# A minibinder against cytochrome oxidase complex assembly protein 1

The target was cytochrome oxidase complex assembly protein 1 from Chironomini.

Target sequence: MISNRALWKTSVYIAIGGMTSVMIMRSILKDRVRKTEYYREAFKKLRAHEGAQFLLGEPIKEAGFDIGKPNYADAKEAYFEIGVKGPKNIGKMYFWAVSENEKWTIDRLELELRNDDKRLAIVKKAHDAEVVKNE

Starting minibinder: QEEERERLEELLREFIAVSRAAREAFLRGPESDPAGLHKLIELHEAYEEATEELFKPALKLAESQ

The predicted pose of the binder on its target:
Amino acid sequence: MISNRALWKTSVYIAIGGMTSVMIMRSILKDRVRKTEYYREAFKKLRAHEGAQFLLGEPIKEAGFDIGKPNYADAKEAYFEIGVKGPKNIGKMYFWAVSENEKWTIDRLELELRNDDKRLAIVKKAHDAEVVKNE
Amino acid sequence: QEEERERLEELLREFIAVSRAAREAFLRGPESDPAGLHKLIELHEAYEEATEELFKPALKLAESQ
């Protein structure tokens, strides 16, 4: 049995080491997301879009993202909020990806600039594009 | 006191269990696998929570000295 002084000191050291490990794990997870097909496809579509090019300027780069909620990925679908930037502006890209026959496609992609609450639709669902005119 | 010590010991055991699970998953998880990514995100969040929960009881025990 260890003393109360030793116990709390050891616990603090473990917690500090744990926080360091959390930072490393977060970095590893972000790198794994960046290697996914849906992350690469989302940036491909964003960089090819003339409106996004005009608003952000070129080159369009990632400006970071969090790994936790609301971001989500499983075998069938993925949703991510990714910071994006260019020489003209900074913003956030929102994308919804779906997997079909182990091939990922971007179902919906939107760009939001930091100082503007309007979102630019870059990729729209085929269903929404035919049915809904007023968004 | 004794209650604070017992709580801290319980949280340390929980942390060790979560830490082992997280380490095994991160070292052997499939790269670029979206299904595996979901599990890794969940383990990362559990590890973070377990780590953060150690601070308060440890500080309370220190204050009682």

The structures and binding effects described here, however plausible, were all computed rather than measured.

## The central loop and its neighbors

Following E31D+I41V+L43V, the target was predicted to be bound about as well as by the starting sequence, which remained the working design. In the binder's second helix, Val41 lay against target Ile67 just as the larger isoleucine had, and position 43 made no lasting contact either way. In the binder's loop, Asp31 grazed target Arg32, while Ala35 lost target Ala75.

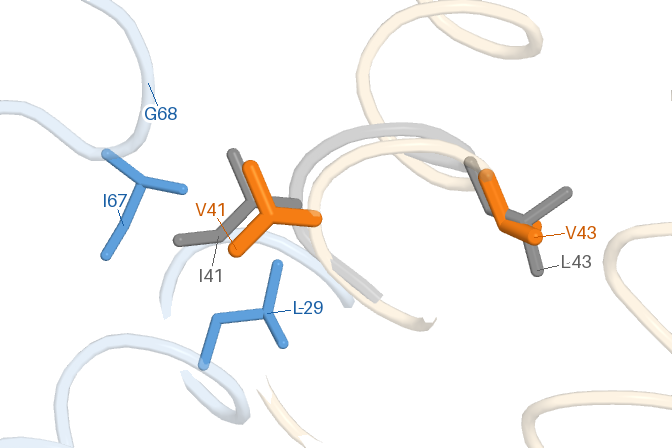
I41V and L43V with target Leu29, Ile67 and Gly68; old side chains are gray, new ones orange and target residues blue. Only one of the repeated predictions is pictured each time, with dashes for its possible hydrogen bonds; the text follows the consensus of the predictions, so the two can differ.

The L12T+A35L+H38Y variant was expected to leave the binder less able to bind, and was dropped. Binder Leu12 had rested on target Ser11, Ala35 on target Ala75, and His38 on target Tyr72 and Asp74. The variant could not be placed reliably, so there were no new contacts to show which swap mattered.

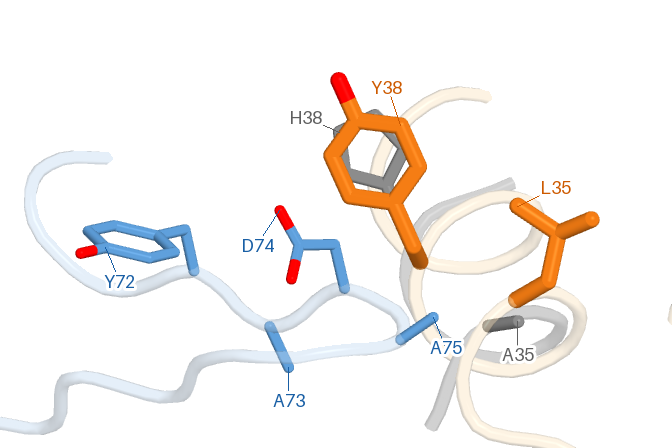
H38Y and A35L with target Tyr72, Ala73, Asp74 and Ala75.

## Along the first helix

Engineered into the working design, L8F+E31A greatly loosened predicted binding. Binder Leu8 had sat against target Leu7 and Ser11, whereas binder Glu31 had no regular partner. A bulky ring fitting poorly at position 8 seemed the likelier cause, but the swaps were not separated and no trustworthy complex emerged.

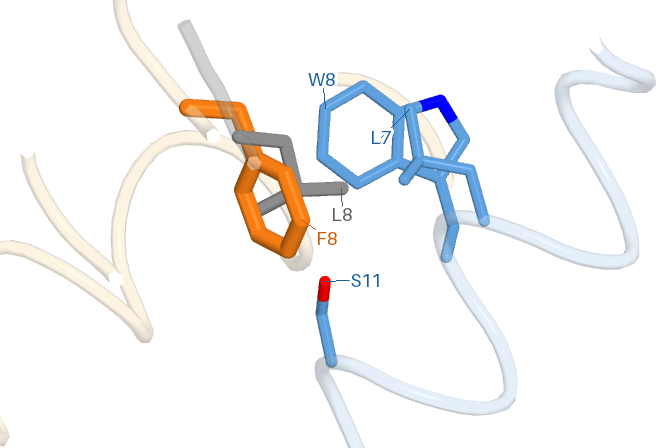
L8F with target Leu7, Trp8 and Ser11.

It seemed that E9Q+L12I left computed affinity far lower, again without a dependable binding arrangement. Binder Glu9 had leaned on target Leu7, and binder Leu12 on target Ser11. Both swaps looked conservative, but glutamine removes a charge, and isoleucine moves the branch next to the backbone, where a helix accommodates it less easily. Either might have disturbed this end of the interface.

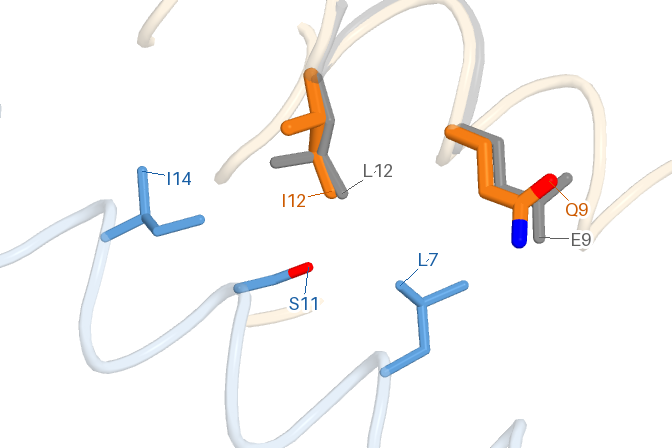
L12I and E9Q with target Leu7, Ser11 and Ile14.

With R20G+K56E on the binder, predicted binding went sharply up, and this became the working design. Neither position had a lasting target contact before or after, and binder Leu12 actually lost its contact with target Ser11, so the contacts did not explain the gain. Both swaps made the binder more negative, which might have suited the lysines and arginines along the target's helix, but that was only a guess.

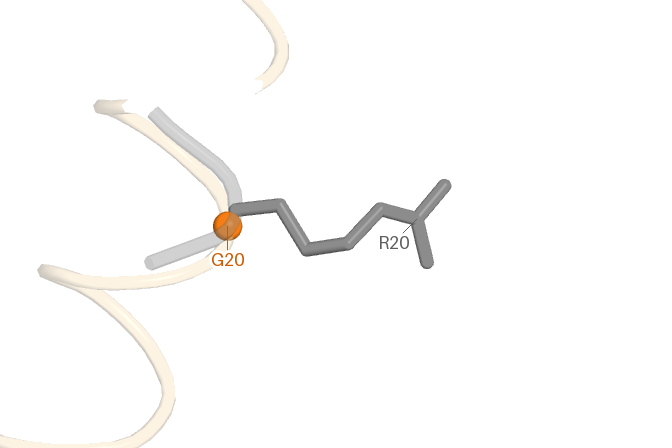
R20G, with no target residue near enough to be drawn.

## The middle of the target helix and its flanks

Following A22F+H44L+Y47W, the target was predicted to be bound better, and all three swaps were carried forward. Binder Ala22 had scarcely reached target Met25, whereas Phe22 settled against it. Binder Leu44 kept the histidine's contacts with target Val22, Met25 and Arg26 but not Leu29. Binder Trp47 covered target Ser21 and Val22, giving up the tyrosine's contacts with Gly18 and Met25.

Elsewhere, binder Leu12, Phe15 and Phe26 gained packing against target Ser11, Gly18 and Arg32, respectively. Binder His38 and Leu40 parted from target Asp74 and Arg32, and binder Glu45 lost a hydrogen bond to the backbone of target Lys69. More hydrophobic cover around target Val22 and Met25 plausibly outweighed those losses, though no single swap could take the credit.

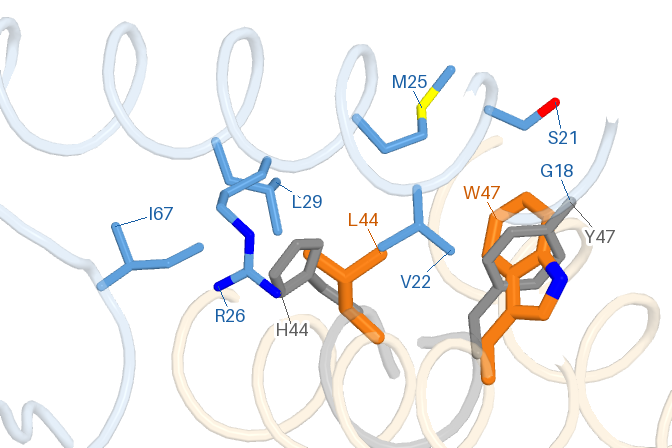
H44L and Y47W with target Gly18, Ser21, Val22, Met25, Arg26, Leu29 and Ile67.

The H38F+E52D+F55L variant was expected to be about as able to bind as the working design, and was not kept. Binder Phe38 met target Tyr72 as the histidine had. The shorter Asp52 only brushed target Met19, and Leu55 just reached target Val12, where the phenylalanine had spanned Ala15, Ile16 and Met19. Binder Leu54 gained target Ile14, perhaps offsetting the thinner packing.

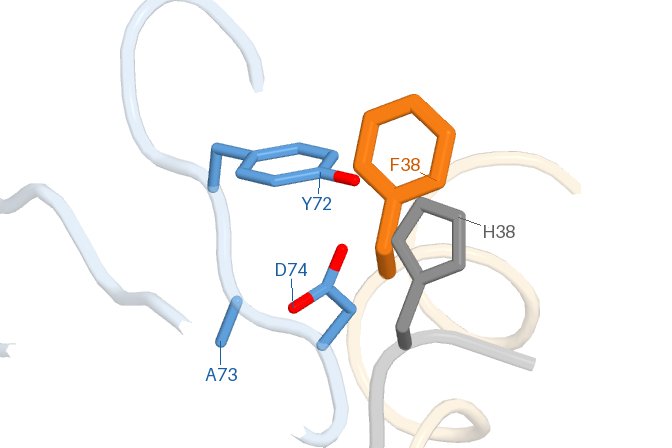
H38F with target Tyr72, Ala73 and Asp74.

Built into the working design, I41D+T51S tightened predicted binding, and both swaps were kept. Binder Asp41 retained the contact with target Ile67 and added Gly68, while Ser51 stayed on target Ala15 and Gly18 but let go of Met19. Binder Ala58 gained target Trp8, and binder His38 lost target Tyr72. A small serine facing alanine and glycine may have let the helices sit closer, or the extra negative charge may have helped near target Lys69, although no salt bridge appeared there.

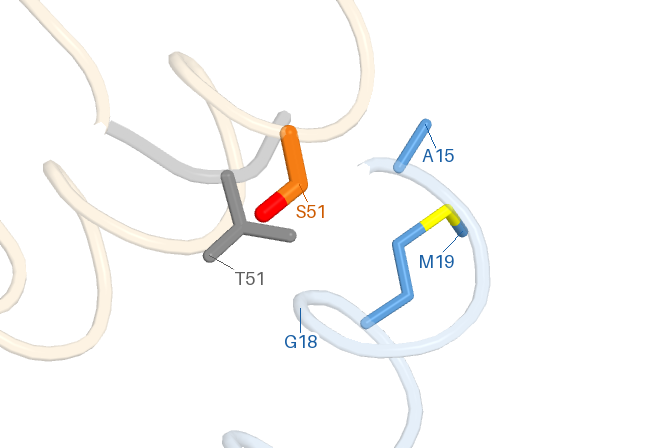
T51S with target Ala15, Gly18 and Met19.

E45D+E52I appeared to leave modelled affinity about where it was, so the working design stood. Binder Glu45 had only skimmed target Arg26, and Asp45 formed a salt bridge with it. Binder Ile52 lay on target Met19 as the glutamate had. Salt bridges often gain little over the hydration they replace, which may be why this one brought no clear benefit.

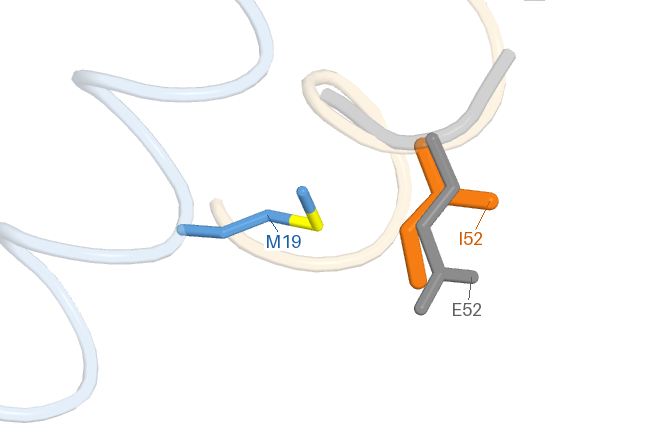
E52I with target Met19.

## The turn between the binder's helices

With L27N+E31P+S32G on the binder, predicted binding was essentially flat, and the swaps were left behind. None of these positions, at the end of the first helix and in the loop, held on to the target in either form. Proline and glycine change backbone freedom considerably, so the result suggested a tolerant turn.

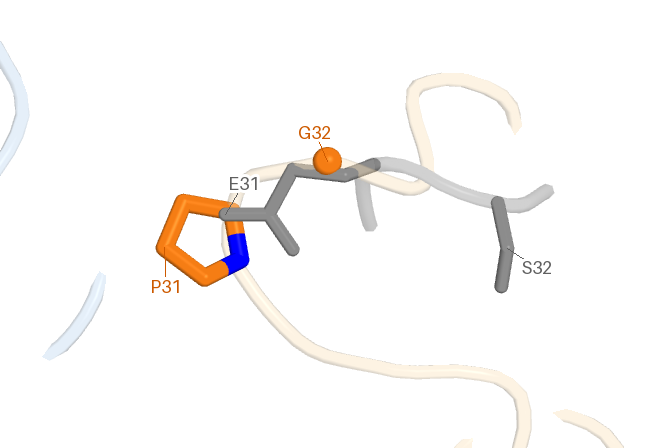
S32G and E31P, with the old binder laid onto the new pose and no target residue close enough to draw.

## The early turns of the target helix

Following F15W+L54Y, the target was predicted to be bound far less well than by the working design. Locally little seemed amiss: binder Trp15 kept target Ile14 and Gly18, and Tyr54 added target Ser11 to the leucine's partners, Ile14 and Ala15. Binder Leu37 also gained target Val33. However, binder Leu12, Phe55 and Ala58 lost target Ser11, Ile16 and Trp8, respectively. The larger side chains converging on target Ile14 may have wedged the neighboring surfaces apart.

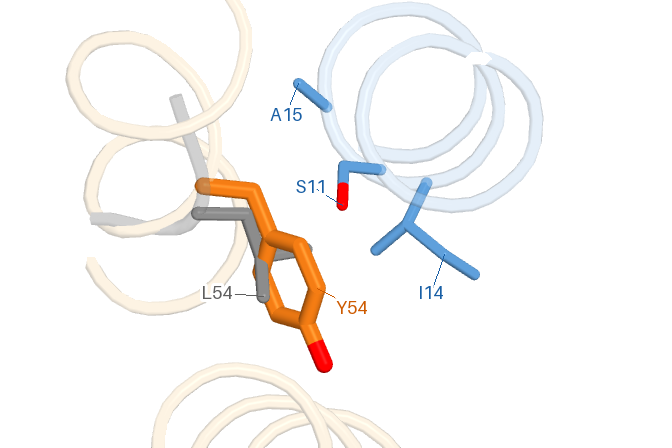
L54Y with target Ser11, Ile14 and Ala15.

The S51W+L61Q+A62Y variant was computed to be far less able to bind, and gave no reliable complex. Binder Ser51 had faced target Ala15 and Gly18, where there was probably little room for tryptophan. Binder Leu61 had nestled among target Asn4, Leu7 and Trp8, with binder Ala62 also against that tryptophan. Crowding at either small position, or a polar group replacing the leucine, could have been responsible.

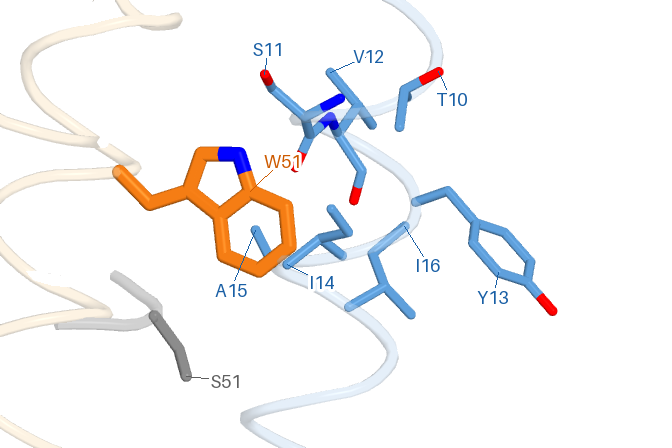
S51W, with the variant laid onto the earlier design's pose and target residues Thr10 through Ile16 drawn.

Introduced into the working design, L8V+E31P+E52I roughly preserved predicted binding and was not adopted. Binder Val8 held target Leu7 but no longer reached Ser11, Pro31 stayed clear of the target, and Ile52 kept target Met19. Farther away, binder Leu37 and His38 picked up target Ala73 and Tyr72, while binder Phe26 lost target Met25. A smaller aliphatic residue thus seemed acceptable at position 8.

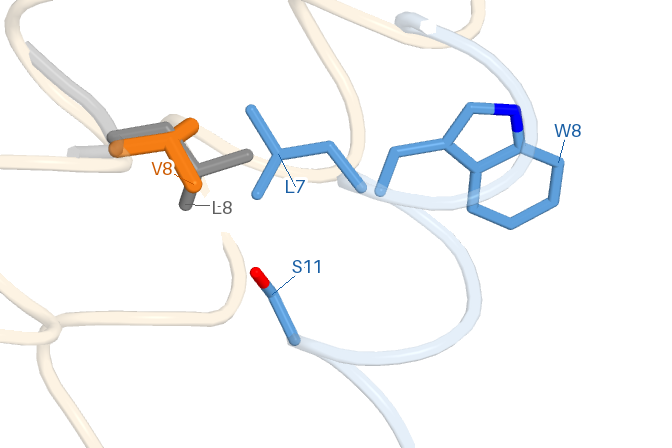
L8V with target Leu7, Trp8 and Ser11.

## Around the target's arginines and Met19

It seemed that V18A+G29S left predicted affinity much as it was, and the working design did not change. Binder position 18 had no persistent contact with either side chain. Unlike the glycine before it, binder Ser29 hydrogen-bonded to target Arg32 through both backbone and side chain. Competition from water may have made these bonds worth little.

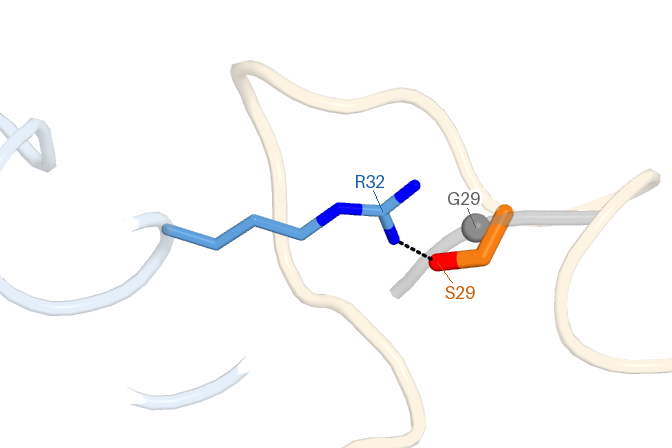
G29S with target Arg32.

With E31P+E45D+E52I on the binder, computed binding stayed about level, and nothing was carried forward. Binder Pro31 now brushed target Arg32, Asp45 again turned a glancing contact with target Arg26 into a salt bridge, and Ile52 remained on target Met19. Adding the proline therefore made no evident difference to the pair tried earlier.

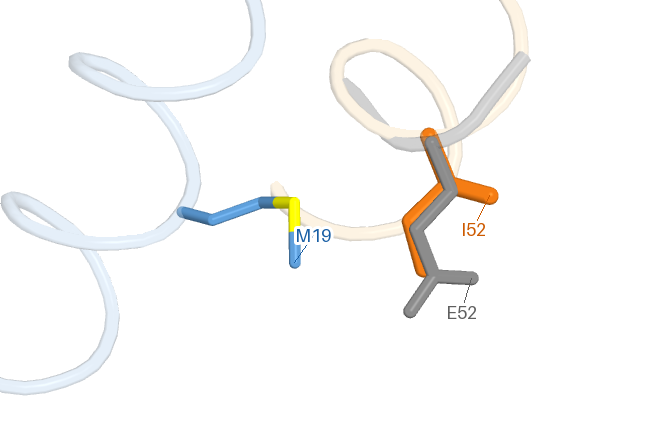
E52I beside target Met19.

Following L8E+L37Y, the target was expected to be bound far more weakly, and the binder found no convincing placement. Binder Leu8 had covered target Leu7 and Ser11. Binder Leu37 had been tucked against target Ile67 and Phe80, with a backbone hydrogen bond to the backbone of target Ala73. A charge against the target's leucine, or a larger polar ring at position 37, could each have been disruptive.

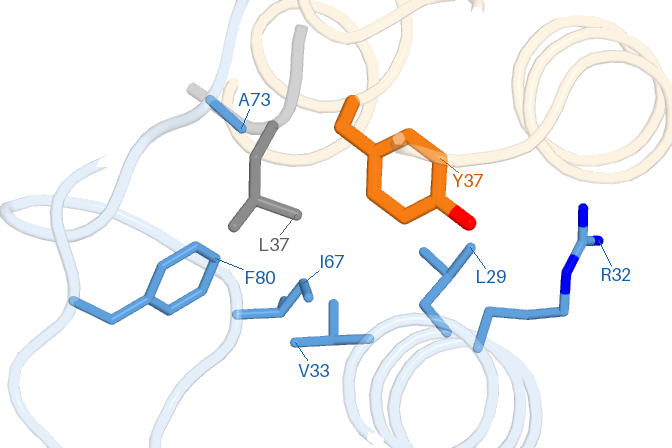
L37Y with target Leu29, Arg32, Val33, Ile67, Ala73 and Phe80.

The G29D+L44Y+E52F variant was predicted to leave the binder much less able to bind. Binder Asp29, like the glycine, had no stable partner, and Phe52 kept the contact with target Met19. Binder Tyr44 retained target Val22 and Arg26 but exchanged Met25 for Leu29. Both histidine and leucine at this position had touched target Met25, so its loss was a reasonable suspect, though the other swaps could not be cleared.

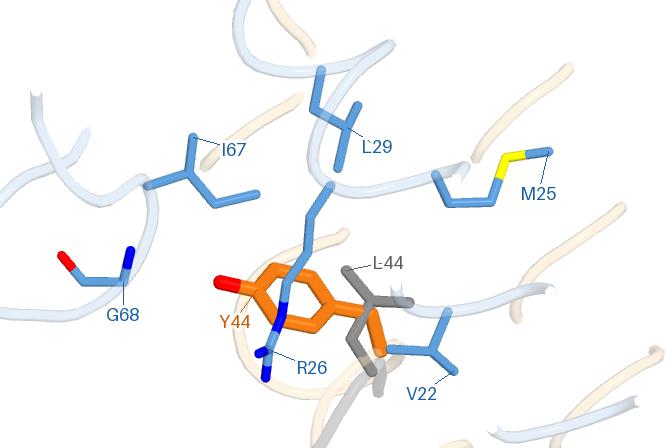
L44Y with target Val22, Met25, Arg26, Leu29, Ile67 and Gly68.

## The interface as a whole

The best design overall carried R20G+A22F+I41D+H44L+Y47W+T51S+K56E. It was predicted to bind far better than the starting sequence, and its interface was modelled with confidence.

Final sequence: QEEERERLEELLREFIAVSGAFREAFLRGPESDPAGLHKLDELLEAWEEASEELFEPALKLAESQ

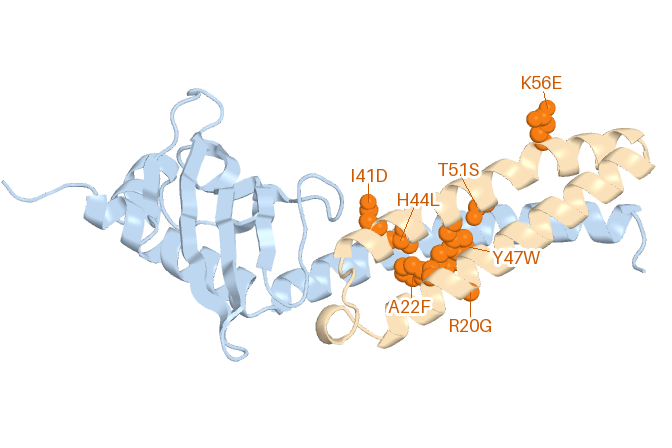
The whole final complex, with the target pale blue, the binder pale orange and side chains that differ from the start as orange spheres.

The predictions favored a long, mostly hydrophobic face laid along the target's helix. At one end, binder Leu8, Leu12 and Leu61, with the small Ala58 and Ala62, covered the stretch around target Leu7, Trp8 and Ser11, while binder Arg5 hydrogen-bonded to target Asn4 and the backbone of Ile2. In the middle, binder Phe15, Leu54 and Phe55 met the target between Ile14 and Met19, with a small residue at binder position 51 opposite target Ala15 and Gly18.

Farther along, the favored arrangement put aromatic rings at binder positions 22, 26 and 47, and leucines at 40 and 44, around target Val22, Met25 and Leu29. Binder Glu48 paired with target Arg26, and binder Leu37 and Asp41 met the target loop at Ile67. The predictions also favored R20G+K56E, for reasons the contacts did not reveal.

Extra polar bonds to the target's arginines and changes at the binder's turn offered little predicted gain. The things to avoid, each seen only alongside other swaps, were added bulk at binder positions 8, 15, 37, 51, 54 and 62, tyrosine at 44, polar replacements for Leu8 or Leu61, and beta-branched residues in place of Leu12.